# Mutations in a nanobody designed against an sce7726 family protein

The target was an sce7726 family protein from Lactobacillaceae.

Target sequence: MNKLDDKDIRAVLRKMVSAYKNARVFDEYTTYSGKSRADLVAINGHVNAFEIKSDYDSLNRLENQVREYDLNFERNCIVAGEKYIEEVSKIVPDHWGIIMARRNRENKVSLNYKRVAKLNPNLDFVSFTGLLESSKLRKIILDNNFYAKAGLNRDAVNGMFKYDLIAYLDSKLSRYQKSTLKGVIRAKLKEE

Starting nanobody (VHH) sequence, numbered sequentially rather than by an antibody scheme: EVQLVESGGGLVQPGGSLTLSCAASGFTISSYNMAWYRQAPGKKRELVAGVNKDGRGFYMDSVKGRFTISRDNAKNSVYLQMNSLRAEDTAVYYCAAQKDSDSPPEYWGQGTLVTVSS

The predicted pose of the binder on its target:
Amino acid sequence: MNKLDDKDIRAVLRKMVSAYKNARVFDEYTTYSGKSRADLVAINGHVNAFEIKSDYDSLNRLENQVREYDLNFERNCIVAGEKYIEEVSKIVPDHWGIIMARRNRENKVSLNYKRVAKLNPNLDFVSFTGLLESSKLRKIILDNNFYAKAGLNRDAVNGMFKYDLIAYLDSKLSRYQKSTLKGVIRAKLKEE
Amino acid sequence: EVQLVESGGGLVQPGGSLTLSCAASGFTISSYNMAWYRQAPGKKRELVAGVNKDGRGFYMDSVKGRFTISRDNAKNSVYLQMNSLRAEDTAVYYCAAQKDSDSPPEYWGQGTLVTVSS
Repeated sequence: MNKLDDKDIRAVLRKMVSAYKNARVFDEYTTYSGKSRADLVAINGHVNAFEIKSDYDSLNRLENQVREYDLNFERNCIVAGEKYIEEVSKIVPDHWGIIMARRNRENKVSLNYKRVAKLNPNLDFVSFTGLLESSKLRKIILDNNFYAKAGLNRDAVNGMFKYDLIAYLDSKLSRYQKSTLKGVIRAKLKEE
Repeated sequence: EVQLVESGGGLVQPGGSLTLSCAASGFTISSYNMAWYRQAPGKKRELVAGVNKDGRGFYMDSVKGRFTISRDNAKNSVYLQMNSLRAEDTAVYYCAAQKDSDSPPEYWGQGTLVTVSS
């Protein structure tokens, strides 16, 4: 049985996600904490992250990666070789997508959805908001008047440390206001 | 060796005033945003006030109108004037410096205790 490596799976995955009109695809996307790096992120609406577990990989880090990805990304998928599908199904939450990678009879890599990703119920506002670069984030906050909704003036937005600013907004904005801000952020992340 | 050293803490009655000072050594504050944090017993450390590189200050709602932050780049120091002190202002006050707005504060002081009590 021919082993699948990361490069083989990644090439086909990138082609698949790039097929959607106006999709933006990023390699090696670092989470807000810096503790993990998503193999591939695709943005054509929501922010979609993909973890690749090739035949050469172990699953030892997967539980930690699942926790970190769920803080940061709106939809998450595991892409794994056939030998790992049963095991990854026990590790990843029900809202994660599962894509099986295998070689067909022509020795070409094929990807098949075993399960489509649902919207991540565990998304962390601070981590998702923190993905955007500081100057772009502050501009969004100022231009869309989120600072006034939270009781901050413009000098506070420009002067507060990024983490303190985001945590303060998290504590003061309503659920609806946070949802609106996330929409603007995802649009801006696509443009990066 | 980089240091931030706070001073001016002490015991004061409600309605009283104190001035806290933060002297920096081993770096120059001119390229840093500076801030005061405080931590009361049993509570999380919280931001109180900050002063950015251009000298503009900002304040959290709990201290607006009572506290004034300032910086003196020539003396490499930051100050917090605290007026109309209340029991809830009792805390250890920390000075902090941040150069990169995408990062946590780089440098922290050891703190100075402010006790507001009758």

All structures and binding outcomes described here were computed, not measured.

## Round 1: p.Lys99Glu

The CDR3 mutation p.Lys99Glu was expected to leave binding essentially as it was. Neither lysine nor glutamate made a lasting contact with the target, which probably explains why reversing the charge mattered little. The starting design was retained.

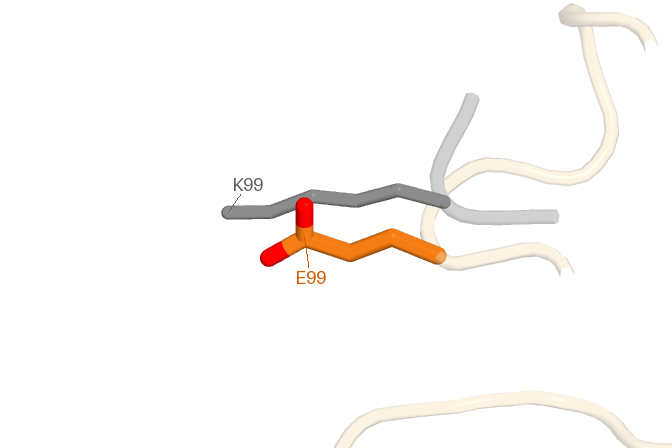
The site of p.Lys99Glu, with the old side chain in gray and the new in orange; target residues, blue in close-ups, are too distant to appear here. Only one of the repeated predictions is pictured each time, with dashes for its possible hydrogen bonds; some don't hold up in repeat predictions, and the text doesn't count them.

## Round 2: p.Gln98His + p.Glu106Arg

For binding to the target, p.Gln98His + p.Glu106Arg in CDR3 was predicted to be beneficial. His98 lay against target Phe161, as glutamine had, while position 106 had no stable contact before or after. An imidazole ring may suit the aromatic neighbor better, but neither mutation was tested alone. Both were carried forward.

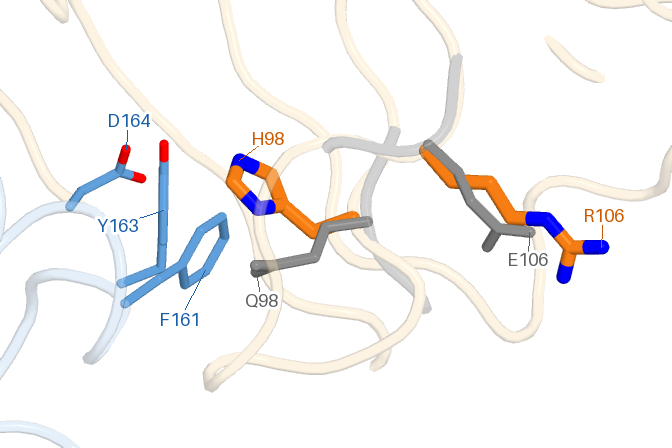
The mutations p.Gln98His + p.Glu106Arg with target Phe161, Tyr163 and Asp164, the old binder overlaid on the new pose.

## Round 3: p.Phe58Val

With p.Phe58Val in CDR2, the modelled hold on the target loosened. Phe58 had covered target Gly159, Met160 and Phe161, which the short, branched valine apparently could not reach. New contacts from binder His98 to target Tyr163 and binder Pro104 to target Tyr32 did not compensate, and Phe58 stayed.

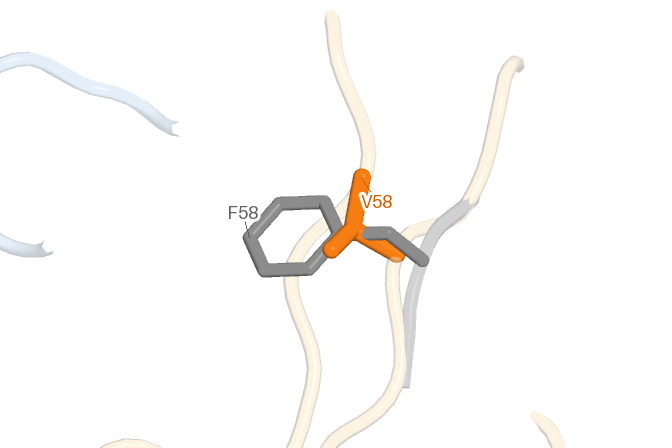
The mutation p.Phe58Val, with the old binder overlaid on the new pose and no target residue near enough to draw.

## Round 4: p.Gly50Ser + p.Phe58Met + p.Ser103Asn

Together, p.Gly50Ser + p.Phe58Met + p.Ser103Asn were expected to leave binding about the same. In CDR2, Met58 kept only target Met160 of phenylalanine's partners, while Ser50 pressed against target Phe161, which glycine had merely grazed. In CDR3, Asn103 brushed target Tyr32 as well as Tyr163. Gains and losses may have cancelled, and the set was not kept.

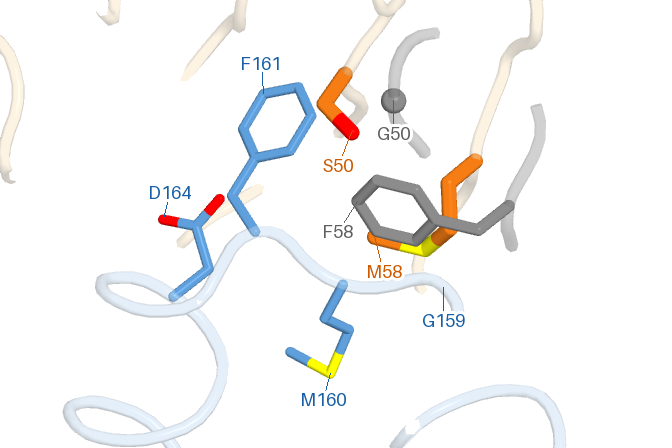
The mutations p.Phe58Met + p.Gly50Ser with target Gly159, Met160, Phe161 and Asp164.

## Round 5: p.Thr28Ser + p.His98Arg + p.Arg106Leu

For predicted binding, p.Thr28Ser + p.His98Arg + p.Arg106Leu was strongly detrimental. No reliable pose emerged, and the variant was dropped. Thr28 in CDR1 and Arg106 in CDR3 had lacked stable contacts, so replacing His98 beside target Phe161 was a plausible but unproven cause.

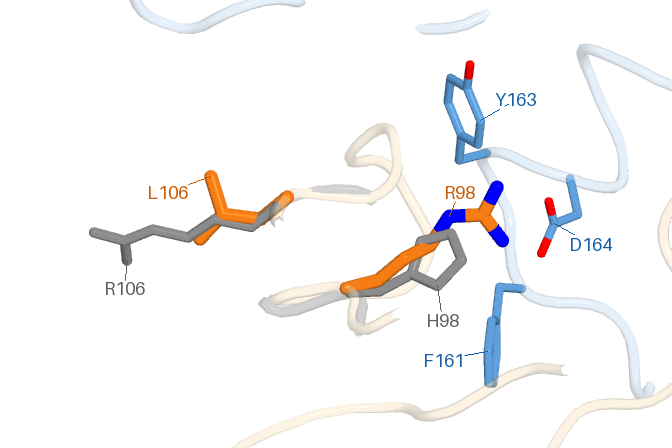
The mutations p.His98Arg + p.Arg106Leu, placed on the earlier pose with target Phe161, Tyr163 and Asp164.

## Round 6: p.Phe58Tyr

With p.Phe58Tyr, the binder's computed hold loosened. Tyr58 still met target Met160 but lost Gly159 and Phe161, suggesting that the added hydroxyl kept the ring from settling as before. Binder Tyr37 and His98 gained target Tyr163, and binder Pro104 gained target Tyr32, yet the best design so far stood.

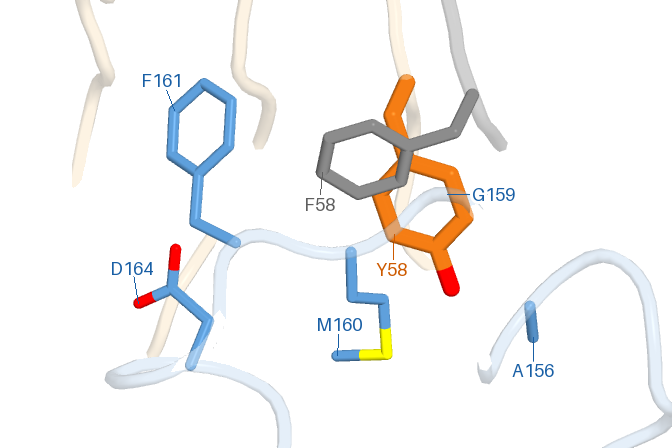
The mutation p.Phe58Tyr with target Ala156, Gly159, Met160, Phe161 and Asp164.

## Round 7: p.Phe58Leu

The mutation p.Phe58Leu was expected to weaken binding and was not adopted. The pose shifted, and Leu58 reached only target Met160, although binder His98, Asp102 and Pro104 gained packing against target Tyr163, Ser134 and Tyr32, respectively. Hydrophobicity alone seemed a poor substitute for the broad, flat phenyl ring.

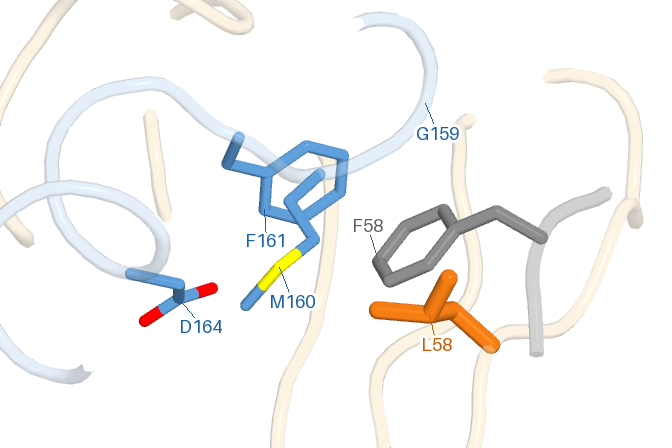
The mutation p.Phe58Leu with target Gly159, Met160, Phe161 and Asp164.

## Round 8: p.Asn33Phe

For binding to the target, p.Asn33Phe in CDR1 was predicted to be highly detrimental. Asn33 had rested against target Phe161, whereas the variant could not be placed with confidence and was discarded. Phenylalanine may have been too bulky or too nonpolar here.

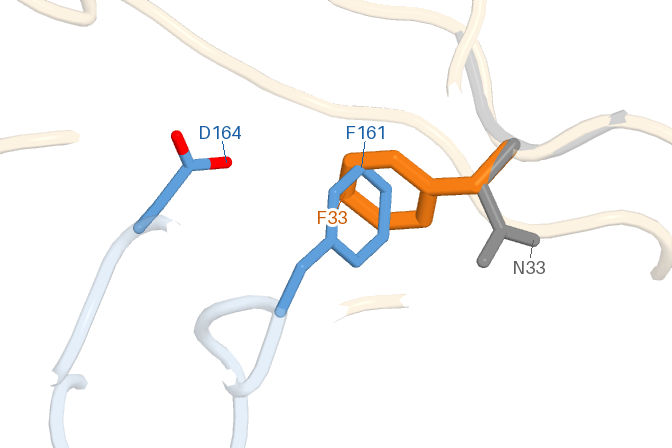
The mutation p.Asn33Phe, placed on the earlier pose with target Phe161 and Asp164.

## Round 9: p.Ser101Arg

With p.Ser101Arg in CDR3, the predicted hold tightened. Serine had touched target Phe161 and formed backbone-to-backbone hydrogen bonds with Lys162 and Tyr163. Of these, arginine kept the Lys162 bond, adding a hydrogen bond to the backbone of target Asn158, plus packing and a backbone hydrogen bond with target Arg138. Framework Met60 also gained target Leu152.

Arginine's reach and hydrogen-bond donors apparently outweighed the nearby positive charge of target Arg138. This became the best design so far.

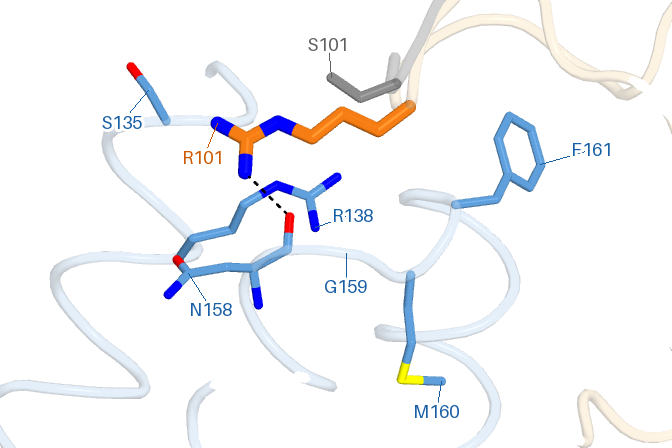
The mutation p.Ser101Arg with target Ser135, Arg138 and Asn158 to Phe161, the old binder overlaid on the new pose.

## Round 10: p.Asp102Tyr

The CDR3 mutation p.Asp102Tyr was expected to weaken binding greatly. Asp102 had formed a hydrogen bond to target Ser134 and a salt bridge with target Arg138, whereas tyrosine only leaned on target Lys162. Binder Arg101 moved its packing from target Arg138 to Phe161, and binder Phe58 lost target Asp155. Aspartate was retained, its polar bonds seemingly worth more than any repulsion from nearby target Glu133.

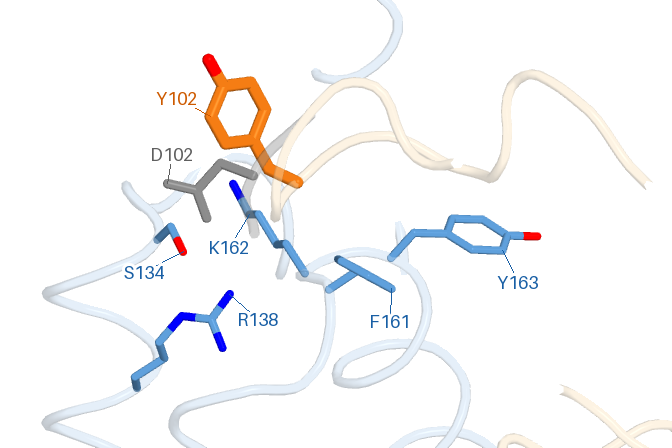
The mutation p.Asp102Tyr with target Ser134, Arg138, Phe161, Lys162 and Tyr163.

## Round 11: p.Arg56Asn + p.Arg101Val

For modelled binding, p.Arg56Asn + p.Arg101Val was detrimental, and neither was kept. CDR2 position 56 had no lasting contact in either form. Val101 preserved the backbone bonds to target Arg138 and Lys162 and lay against Arg138, Gly159 and Met160, but lost the bond to target Asn158. Binder Tyr59 also lost its backbone bond to target Asn153. These missing bonds may explain the decline, though the mutations were not separated.

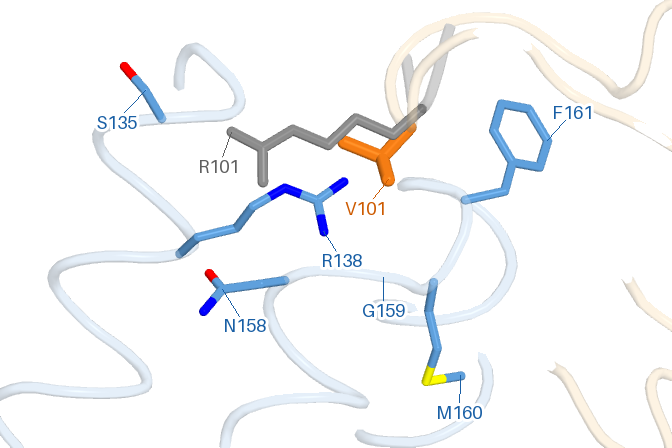
The mutation p.Arg101Val with target Ser135, Arg138 and Asn158 to Phe161.

## Round 12: p.Asn33His + p.Phe58Arg + p.Ser103Thr

With p.Asn33His + p.Phe58Arg + p.Ser103Thr, the computed hold tightened. In a shifted pose, His33 met target Phe161, which Asn33 had by then ceased to touch. Arg58 also lay on Phe161, giving up phenylalanine's contacts with target Asp155, Ala156, Gly159 and Met160. Thr103 lost serine's glancing contact with Phe161.

In the framework, Tyr37 gained target Tyr163, Lys44 formed a salt bridge with target Asp170, and Leu47 moved from target Met160 to Asp164. Binder Tyr59 and Met60 let go of target Asn153 and Leu152, respectively. The benefit may have come from this overall reseating and could not be assigned to one mutation. All three were carried forward.

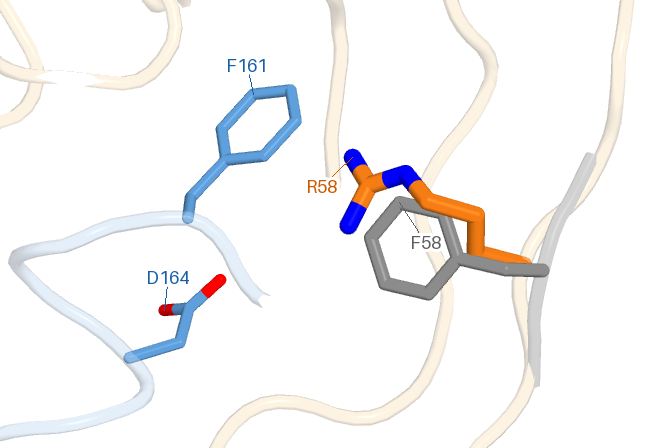
The mutation p.Phe58Arg with target Phe161 and Asp164, the old binder overlaid on the new pose.

## Round 13: p.Asp100Pro + p.Arg101Ser

The CDR3 pair p.Asp100Pro + p.Arg101Ser was expected to weaken binding severely. It gave no trustworthy pose and was dropped. Asp100 had only skimmed target Phe161, but Arg101 had been hydrogen-bonded to the target backbone at Asn158, Gly159, Met160 and Lys162. Serine was probably too short to span this stretch, and proline may have distorted the loop.

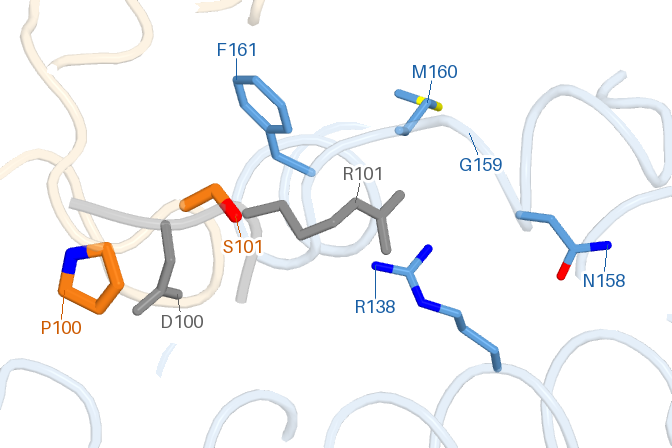
The mutations p.Asp100Pro + p.Arg101Ser with target Arg138 and Asn158 to Phe161.

## Round 14: p.Arg58Tyr + p.His98Phe + p.Arg106Leu

For binding to the target, p.Arg58Tyr + p.His98Phe + p.Arg106Leu was predicted to be very detrimental. Position 58 switched from target Phe161 to Met160, which binder Met60 also gained. Phe98 kept histidine's contacts with target Phe161 and Tyr163, and position 106 still had no stable partner. These modest changes did not explain so large a loss. The best design so far stood.

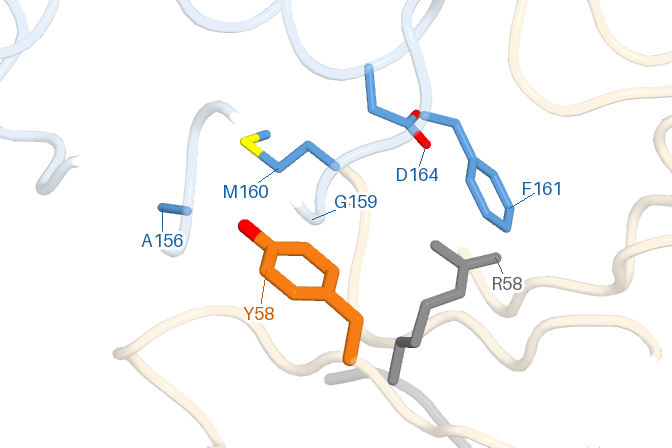
The mutation p.Arg58Tyr with target Ala156, Gly159, Met160, Phe161 and Asp164.

## Round 15: p.Arg101Asp + p.Asp102Gln + p.Pro104Trp

With p.Arg101Asp + p.Asp102Gln + p.Pro104Trp, the modelled hold loosened sharply. Asp101 bonded to target Ser134 in place of the backbone from Asn158 to Lys162. Gln102 lost target Ser134 and Arg138 and only grazed Tyr32 and Lys162, while Trp104 lost proline's contact with target Tyr32. The pose moved, and binder Arg58 gained target Gly159. Dismantling the CDR3 network probably caused the drop, and the set was rejected.

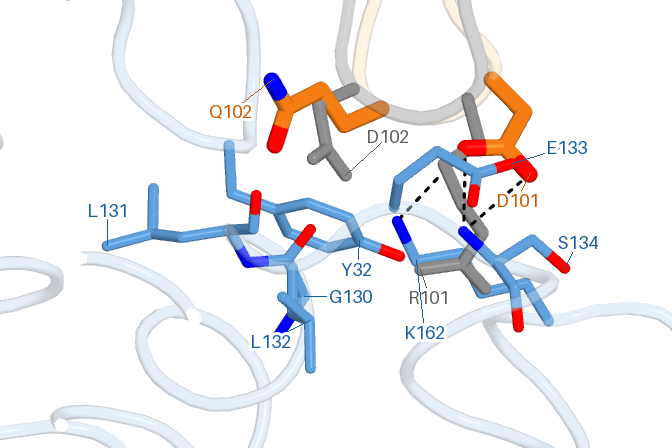
The mutations p.Arg101Asp + p.Asp102Gln with target Tyr32, Gly130 to Ser134 and Lys162, the old binder overlaid on the new pose.

## Round 16: p.Arg58Phe + p.Arg101Tyr

The pair p.Arg58Phe + p.Arg101Tyr was expected to weaken binding and was not kept. The pose shifted, with Phe58 regaining target Asp155, Ala156, Gly159 and Met160, and binder Ala35, Leu47 and Tyr59 recovering earlier contacts. Tyr101 lay against target Arg138 and Phe161 and kept the Lys162 bond, but not those to Asn158, Gly159 and Met160. Binder Lys44 and Asp102 lost their salt bridges, and binder Tyr37 lost target Tyr163. The added packing apparently could not repay the polar losses.

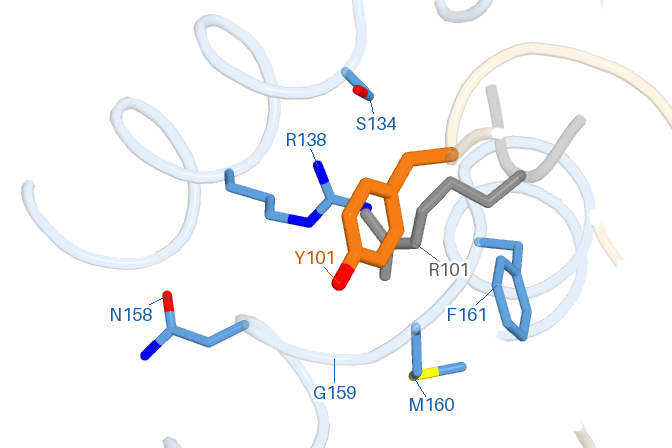
The mutation p.Arg101Tyr with target Ser134, Arg138 and Asn158 to Phe161.

## Round 17: p.Arg101Leu

For predicted binding, p.Arg101Leu was strongly detrimental. Leucine kept the packing with target Phe161 and the backbone bond to Lys162, but its side chain could not donate hydrogen bonds to target Asn158, Gly159 and Met160. Binder Asp102 lost its salt bridge with target Arg138, while binder Pro104 gained target Ser33. This single change pointed to the importance of arginine's polar tip, and Arg101 stayed.

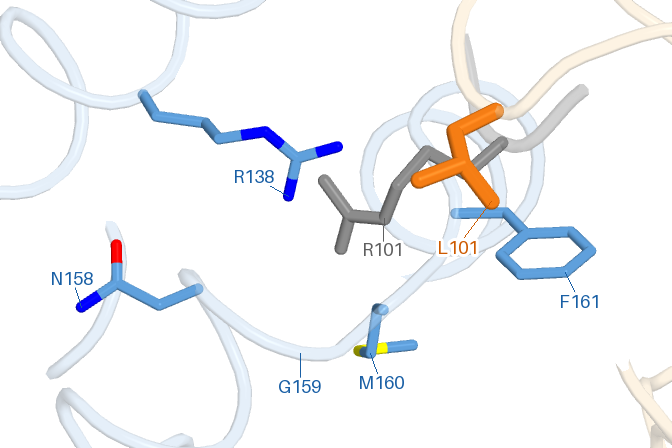
The mutation p.Arg101Leu with target Arg138 and Asn158 to Phe161.

## Round 18: p.Arg101Leu + p.Pro104Leu

With p.Arg101Leu + p.Pro104Leu, the computed hold loosened greatly. No dependable pose was found, and the pair was discarded. Leu101 alone had already been very damaging, so any further cost of removing Pro104 from beside target Tyr32 remained unclear.

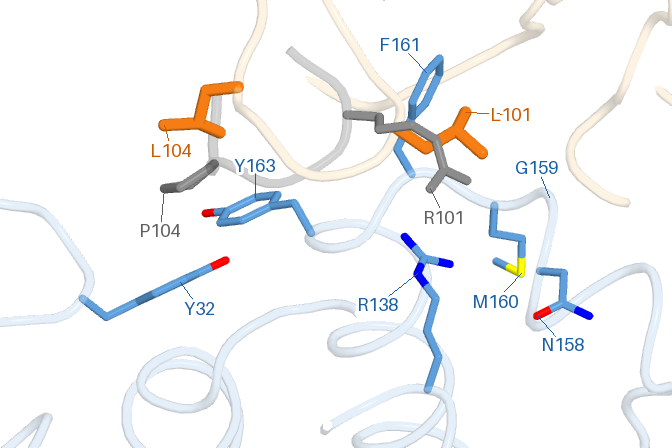
The mutations p.Arg101Leu + p.Pro104Leu with target Tyr32, Arg138, Asn158 to Phe161 and Tyr163.

## The final design

The best design overall came from round 12 and was predicted to bind far better than the start. It carried p.Asn33His + p.Phe58Arg + p.Gln98His + p.Ser101Arg + p.Ser103Thr + p.Glu106Arg, and its interface was modelled with confidence.

Final sequence: EVQLVESGGGLVQPGGSLTLSCAASGFTISSYHMAWYRQAPGKKRELVAGVNKDGRGRYMDSVKGRFTISRDNAKNSVYLQMNSLRAEDTAVYYCAAHKDRDTPPRYWGQGTLVTVSS

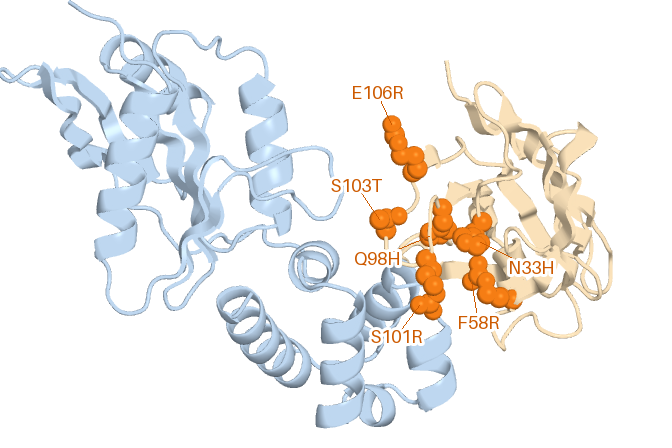
The final complex, with the target in pale blue, the binder in pale orange and side chains that differ from the start as orange spheres.

## What the predictions favored

The predictions favored a binder that surrounded two aromatic residues of the target, meeting Phe161 with His33, Arg58, His98 and Arg101, and Tyr163 with Tyr37, His98, Pro105 and Trp108. Around these, binder Tyr37 and Leu47 met target Asp164, binder Lys44 paired with target Asp170, and binder Met60 and Pro104 rested on target Tyr168 and Tyr32, respectively.

The clearest preferences were in CDR3. Position 101 favored arginine, a long hydrogen-bond donor able to reach the target backbone from Asn158 to Met160. Position 102 favored aspartate, a small acid facing target Ser134 and Arg138. Histidine at 33 and 98 and arginine at 58 were favored only as parts of combinations. In the earlier pose, Phe58 did better than valine, leucine or tyrosine.

The predictions disfavored leucine at 101, tyrosine at 102 and phenylalanine at 33, along with every combination that replaced Arg101 or His98. Above all, they argued against trading the hydrogen bonds and salt bridge of CDR3 for hydrophobic packing.